Side-chain substitutions in an antibody Fv against a HicB-like antitoxin

The starting design was an antibody Fv modelled across the strands and a helix of a bacterial HicB-like antitoxin domain-containing protein. All structures and binding outcomes here were computed, and none was tested experimentally.

Target sequence: MSKLLKYTVILEKGTSSYGAYVPDLPGCVAVGETKEEVLQLIQEAISFHLEDLQESGQPIPQPTSTSEIVTLSI

Starting design: VH: QVQLVQSGAEVKKPGASVKVSCKAFGYTFTDYMMHWVRQAPGQGLEWVGWIFIILGVTNYAQKFQGRVTMTRDTSISTAYMELSRLRSDDTAVYYCAREDISLYRLDIWGQGTMVTVSS VL: DIQMTQSPSSVSASVGDRVTIACRASESVSRRLNWYQQRPGKAPQLLIYAASNLESGVPSRFSGSGSGTDFTLTINSLQPEDFATYYCQQNLHYPPTFGGGTKLEIK

Predicted complex (target, then binder):
């Protein structure tokens, strides 16, 4: 049975490169020189982390983080 | 050479705060995570938390939530851990340790900072 | 939290001996287990990562094995500098947790 999971990734530009982390998977992070590179790296990091969790026989953390845009007039 | 150098020993009274520094040498500081691990006298190792250096994102062990703050200054390659409202059972050696984020290992450790909390 | 139980808590051995230290996790940690050596008065040093991978610069007399819940660190032909405390650590489940340590003493 296929599993399609959607994790929220927070990507931010640092001083000279990009960092990404996954709120629902602590310690699952990546650093890259471009946005495209870091997105590829974080996807790979998530895949490796989930494989390790599945091999452990433990439930994988379900995605609970979301993002929303809130428009304010100030 | 790759190394982490920590600030010197501290003696504090209960209720005070302490801020320990950890300066990185010989590598790109922003490419790694920094963990803080403590060891009470004669005891084992206890994880305090980590900071993802490039973004400043932190994760703390539950027992330290609300008392610990981890920060960094990338311009001087230095990480900091501040522990507030100190108690006598906070007496320990505090280590910073670099994590290689691709291999999930603490490969470089600072020399440790002894924090003593006594009345 | 995942409890990491090391055994024995201490062991006495002679130079040249073979020593095996066990680490048991309360739940499977797959292969996400590291070993650290701490000599008296010193910071811990990484020996083994991902259960069995030897860190660069660590002597080949050290080896690690195991997966899931049961892991071992083996030291072949014990040397004087190997008298230290050894810690296992899992890093699959948050928070990361350490074993209680195994103190290796000279007989």
């Amino acid at each position: 049975m296929s599993k399609l999971l959607k994790y929220t990734v927070i990507l931010e530009k640092g001083t000279s490169s990009y960092g990404a982390y996954v709120p629902d998977l602590p310690g699952c992070v990546a650093v890259g020189e471009t946005k495209e590179e870091v997105l590829q790296l974080i996807q790979e990091a998530i895949s490796f982390h989930l494989e390790d969790l599945q091999e452990s026989g433990q439930p994988i953390p379900q995605p609970t983080s979301t993002s929303e845009i809130v428009t304010l007039s100030i | 050479q790759v190394q982490l150098v920590q600030s010197g020993a501290e003696v504090k009274k209960p209720g005070a705060s302490v801020k320990v520094s950890c300066k990185a040498f010989g590598y790109t500081f922003t490419d790694y995570m920094m963990h803080w691990v403590r060891q009470a006298p004669g005891q084992g190792l206890e994880w305090v938390g980590w900071i993802f250096i490039i973004l400043g994102v932190t994760n703390y062990a539950q027992k330290f939530q609300g008392r610990v703050t981890m920060t960094r200054d990338t311009s001087i390659s230095t990480a900091y851990m501040e522990l507030s409202r100190l108690r006598s059972d906070d007496t320990a050696v505090y280590y910073c340790a670099r994590e290689d984020i691709s291999l999930y290992r603490l490969d470089i450790w600072g020399q440790g900072t002894m924090v003593t909390v006594s009345s | 939290d995942i409890q990491m139980t090391q055994s024995p808590s201490s062991v006495s051995a002679s130079v040249g001996d073979r020593v095996t230290i066990a680490c048991r996790a309360s739940e499977s940690v797959s292969r996400r287990l590291n070993w650290y050596q701490q000599r008296p008065g010193k910071a811990p040093q990484l020996l083994i990562y991902a259960a069995s991978n030897l860190e660069s610069g660590v002597p080949s007399r050290f080896s690690g094995s195991g997966s899931g819940t049961d892991f071992t660190l083996t030291i072949n032909s014990l040397q004087p500098e190997d008298f230290a405390t050894y810690y296992c650590q899992q890093n699959l489940h948050y928070p990361p947790t350490f074993g209680g340590g195994t103190k290796l003493e000279i007989k």

Numbering is sequential along each chain. H: and L: mark the binder's heavy and light chains, and unprefixed residues belong to the target.

The heavy chain covered the strands with hydrophobic side chains. H:Phe52 lay over Gly19, Val29 and Val31, accompanied in CDR-H2 by H:Ile54 and H:Leu55, while H:Met33 and H:Ile101 also met Val29. The light chain took the more polar helix, with L:Arg32 at His49 and Asp52, L:Ser30 at Glu55 and L:Leu92 against Asp52 and Leu53. Each round was compared with the best design so far, the parent sequence.

In round 1, H:F52S/H:N59D/L:L92I was predicted to be highly detrimental to binding. The variant could not be placed reliably, so its contacts were unknown. Serine removed the ring covering Gly19, Val29 and Val31, aspartate put a charge near Pro26, and isoleucine reshaped a contact with the helix. I suspected the ring most, but the three effects were not separated.

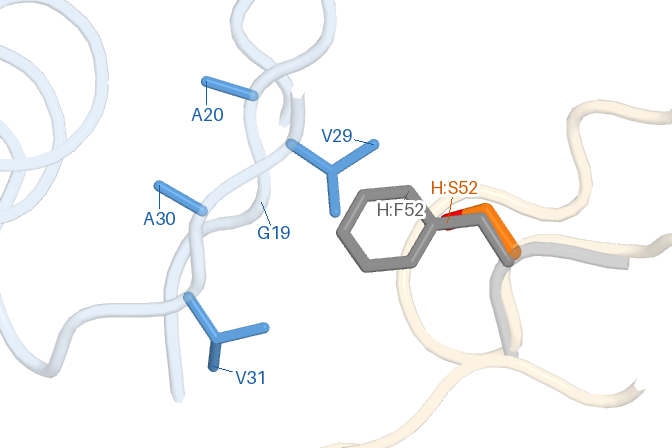
H:F52S laid onto the parent pose near Gly19, Val29 and Val31, with the old side chain gray, the new one orange and target residues blue. In every panel, a dashed line is a polar contact in that particular model; the text counts only contacts that most of the models share.

Round 2 compared L:H93L with the parent sequence, and the better predicted binder was the variant. Both histidine and leucine at this CDR-L3 position rested against Gln58, in the loop beyond the helix. Leucine may have fitted the glutamine's methylene groups better, or cost less to remove from water. The substitution was carried forward.

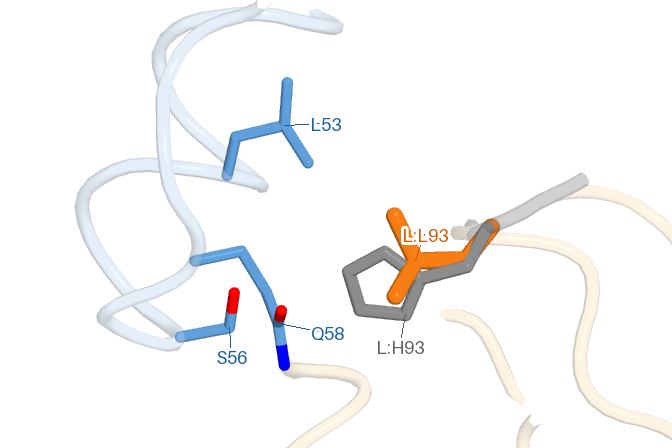
L:H93L beside Leu53, Ser56 and Gln58.

As I read the predictions, H:F52L/H:I101Y/L:Y94V in round 3 was a large loss for binding. The old side chains had covered the strand patch, Val29 and Ala30, and the Pro26–Gly27 loop, respectively, and no dependable pose emerged for their replacements. Shrinking two aromatics while enlarging a CDR-H3 residue plausibly spoiled the fit.

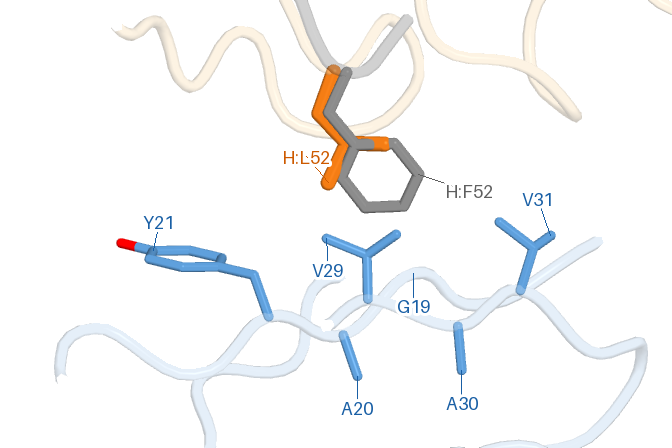
H:F52L with Gly19, Tyr21, Val29 and Val31.

With H:M33V in round 4, the binder was expected to grip the target about as well as before. Methionine had reached from CDR-H1 to Val29, which the shorter valine only grazed. Close packing here was apparently dispensable, though the parent sequence kept its methionine.

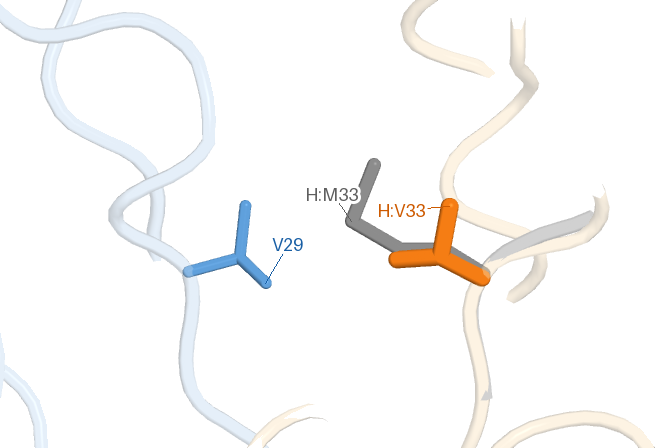
H:M33V next to Val29.

Introducing H:Y104H in round 5 left predicted affinity essentially unchanged, and it was not retained. This CDR-H3 tyrosine had brushed Gly27 and Ala45, while histidine brushed only Gly27. Elsewhere, L:Arg32 lost its hydrogen bond to His49, suggesting that this bond mattered little by itself.

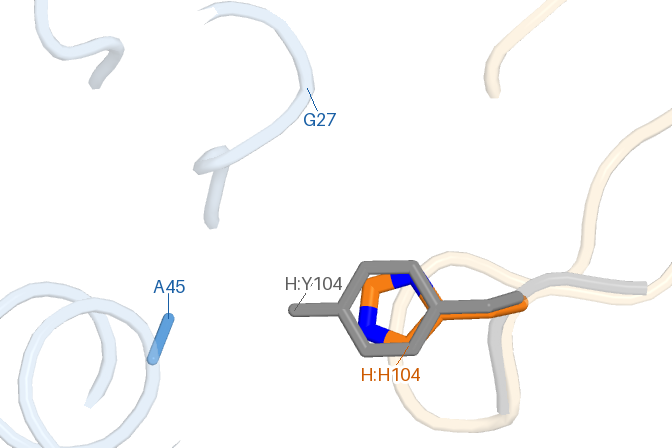
H:Y104H near Gly27 and Ala45.

After H:R105K/L:V29I/L:L33F in round 6, computed binding was better than that of the parent sequence. Direct contacts did not explain it: L:Ile29 skimmed Ser56 as valine had, and the other two positions made no consistent target contact before or after. The larger CDR-L1 side chains may have settled that loop against the helix, but no single substitution could be credited. All three were carried forward.

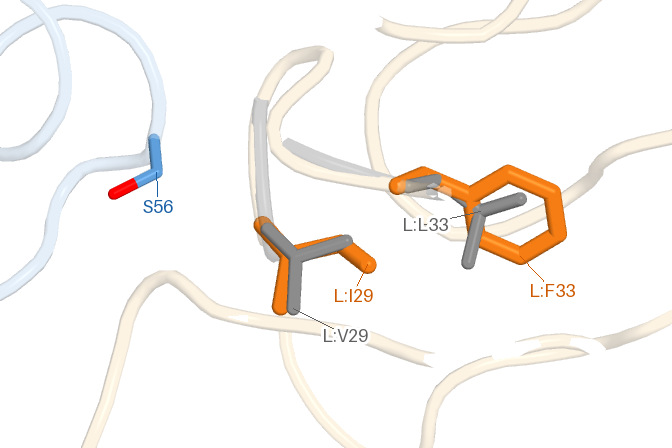
L:V29I/L:L33F with target Ser56.

Round 7 tried H:M33E/H:I54V/L:Y94T, which the model rated as very harmful to binding. H:Ile54 had nestled against Gly14, Ser17, Tyr18, Gly19 and Val31, a surface that valine hardly reached. H:Glu33 brought a charge near hydrophobic Val29, and L:Thr94 kept only a glancing contact with Pro26. The pose shifted and L:Leu93 came off Gln58, consistent with packing loosened in several places at once.

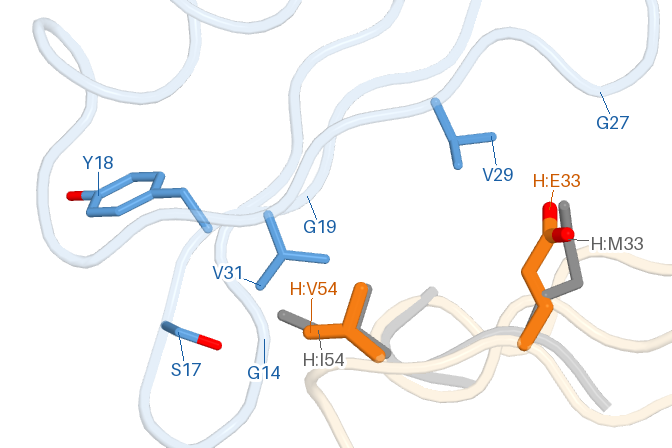
H:M33E/H:I54V with Gly14, Ser17, Gly19, Val29 and Val31.

Between the parent sequence and round 8's H:F52V, the parent was by far the better predicted binder. Valine still met Val29 but gave up Gly19 and Val31. Glycine leaves strand backbone exposed, and a flat ring can lie on it while touching the neighbouring valines. A short, branched side chain probably could not span that surface, and this time the cost belonged to one position.

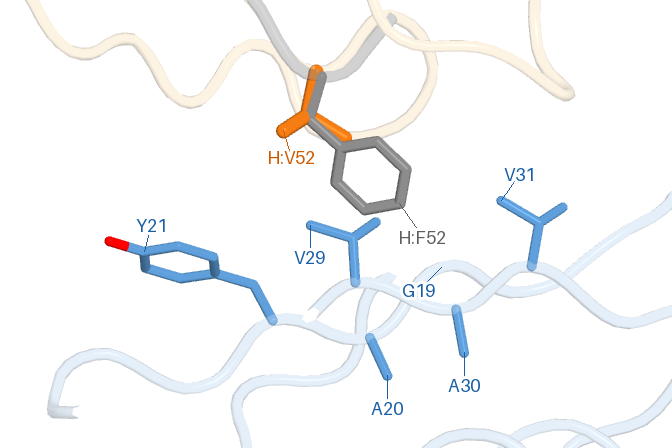
H:F52V over Gly19, Val29 and Val31.

I took H:F52Y/H:L55K/L:S28Y in round 9 as a major predicted loss. No trustworthy pose was obtained. A hydroxyl had been added over the hydrophobic patch, lysine replaced the leucine lying against Glu12, Gly19 and Tyr21, and a bulky ring replaced serine beside Ser56. Burying polar groups on the strands could have been costly, even with Glu12 available to pair with lysine.

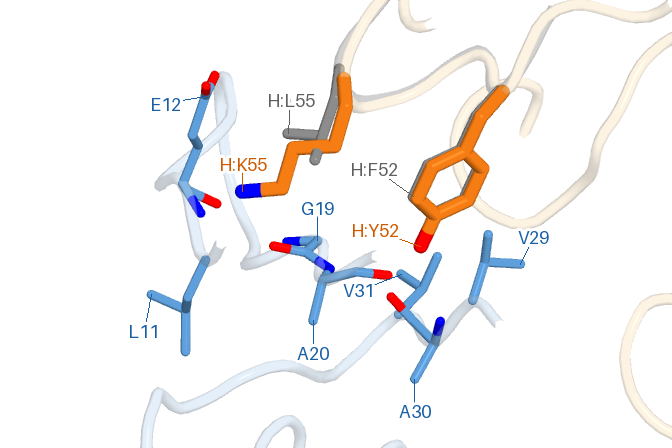
H:F52Y/H:L55K laid onto the parent pose near Glu12, Gly19, Val29 and Val31.

With L:S28D in round 10, the Fv held the target less well in the model. Like serine, aspartate contacted Ser56 and kept a backbone hydrogen bond with Gln58, so the contacts offered no explanation. One possibility was repulsion from a helix already carrying Asp52 and Glu55.

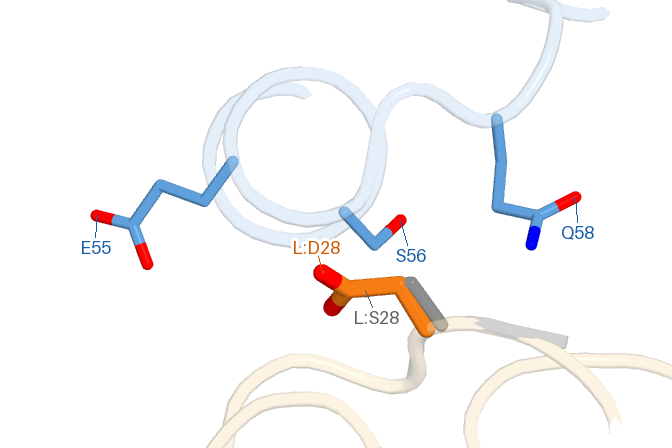
L:S28D beside Glu55, Ser56 and Gln58.

Introducing H:I54Q/L:S28Y/L:S30K in round 11 sharply decreased predicted affinity. Yet polar contacts multiplied. H:Gln54 hydrogen-bonded to Ser17 and the backbone of Thr15 and Ser16, and H:Thr30 also bonded to Ser16. L:Lys30 replaced serine's hydrogen bond to Glu55 with salt bridges to Asp52 and Glu55, while L:Tyr28 kept the old contacts. Against that, glutamine abandoned isoleucine's packing with Tyr18 and Gly19, and L:Leu93 left Gln58. The new bonds, which compete with water, presumably failed to repay the lost packing.

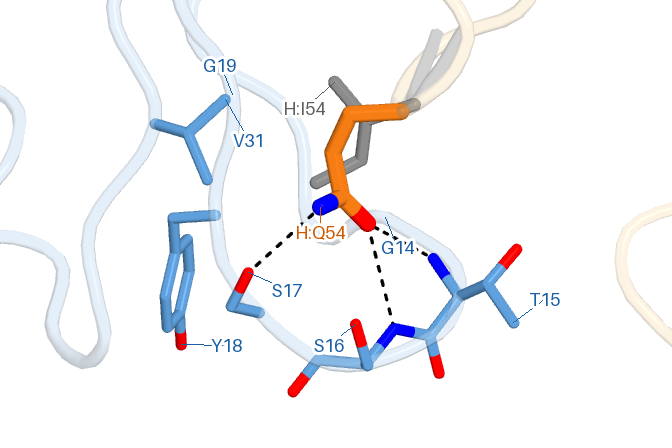
H:I54Q with the stretch from Gly14 to Gly19, and Val31.

In round 12, H:F52V/L:R32Y/L:Y94V was expected to damage binding severely. The variant had no reliable placement. It removed the arginine paired with Asp52 and the tyrosine covering Pro26 and Gly27, but H:F52V had already been very costly alone, so little could be concluded about the other two.

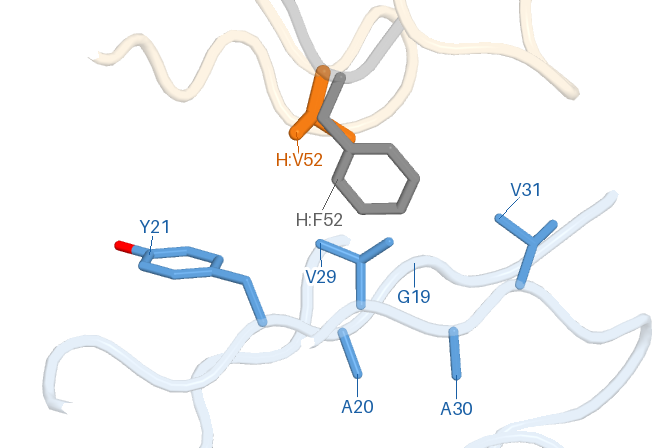
H:F52V with Gly19, Ala20, Tyr21 and Val29 through Val31.

Round 13 set H:T30S/H:Y104F/L:L93F against the parent sequence, and the parent was predicted to bind better. H:Ser30 grazed Val31 as threonine had, H:Phe104 found Phe48, and L:Phe93 reached Leu53 as well as Gln58. Packing also grew on the strands, but L:Ser28 lost its backbone hydrogen bond with Gln58. The larger L:Phe93 may have disturbed that corner, although it was not tested alone.

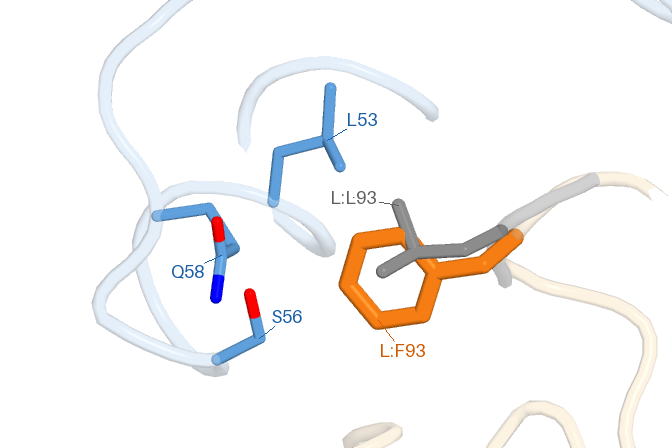
L:L93F beside Leu53, Ser56 and Gln58.

To my eye, L:R32H in round 14 was a heavy loss in computed binding. Arginine had lain against Asp52, formed a salt bridge with it and hydrogen-bonded to His49. The shorter, mostly neutral histidine offered only a hydrogen bond to Asp52. L:Ser30 also lost Glu55 and H:Ile54 lost Gly14, and a new salt bridge from L:Arg31 to Glu55 did not compensate. Arginine's charge and reach probably anchored this side.

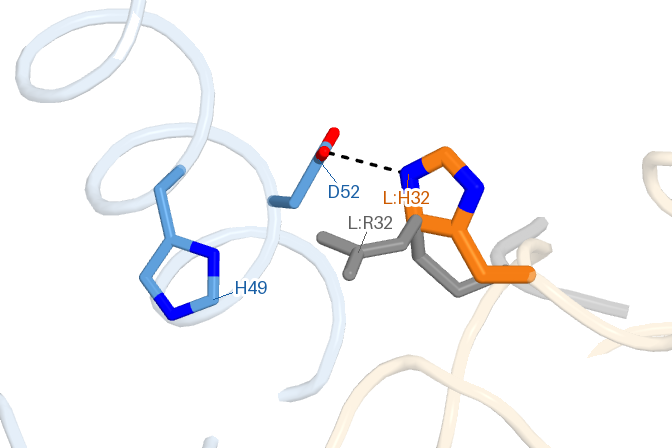
L:R32H facing His49 and Asp52.

After H:Y104L in round 15, modelled binding was on par with the parent sequence, which stayed unchanged. Tyrosine's faint contacts with Gly27 and Ala45 disappeared, and leucine made no lasting ones. As with histidine, the result suggested a peripheral position.

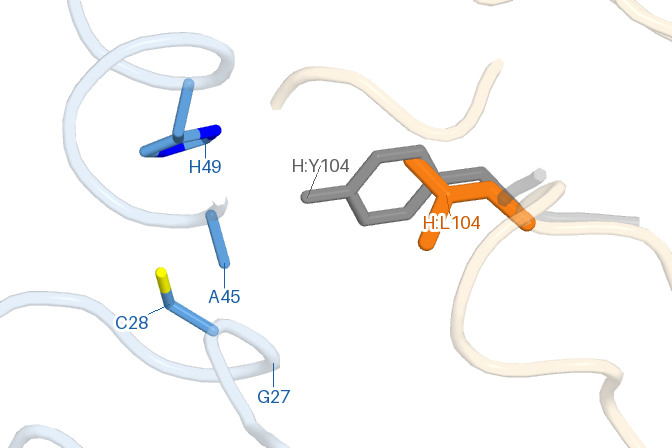
H:Y104L near Gly27, Cys28, Ala45 and His49.

The best design of the series was that of round 6, carrying H:R105K/L:V29I/L:L33F/L:H93L. It ranked far above the start in predicted binding, with an interface modelled at moderate confidence.

Final design: VH: QVQLVQSGAEVKKPGASVKVSCKAFGYTFTDYMMHWVRQAPGQGLEWVGWIFIILGVTNYAQKFQGRVTMTRDTSISTAYMELSRLRSDDTAVYYCAREDISLYKLDIWGQGTMVTVSS VL: DIQMTQSPSSVSASVGDRVTIACRASESISRRFNWYQQRPGKAPQLLIYAASNLESGVPSRFSGSGSGTDFTLTINSLQPEDFATYYCQQNLLYPPTFGGGTKLEIK

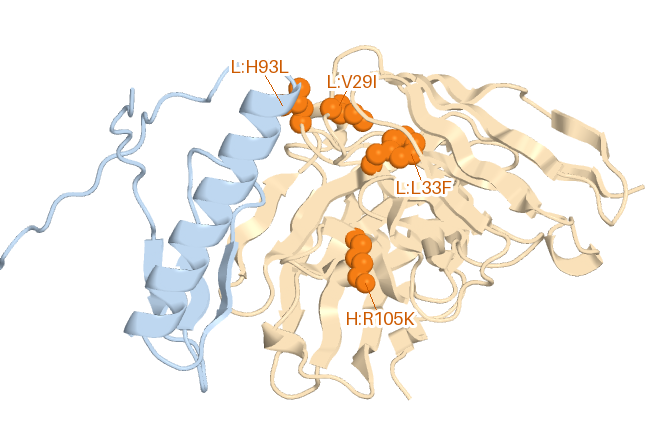
The final complex, with the target pale blue, the binder pale orange and side chains that differ from the start as orange spheres.

The predictions favored a hydrophobic heavy-chain surface on the target's strands, centred on a phenyl ring at H:52 over Gly19, Val29 and Val31. H:Ile54, H:Leu55 and H:Ile101 extended it, and H:Trp50 and L:Tyr94 covered the Gly27 loop, though none of these was tested alone. At the helix, the preference was for arginine at L:32 against Asp52, with serine at L:28 and leucine at L:93 beside Gln58. L:Ile29, L:Phe33 and H:Lys105 helped as a group, while H:33 tolerated valine and H:104 histidine or leucine. The predictions argued against shrinking H:Phe52, giving up the L:Arg32 salt bridge or placing an acid at L:28, and, more tentatively, against trading strand packing for extra polar bonds.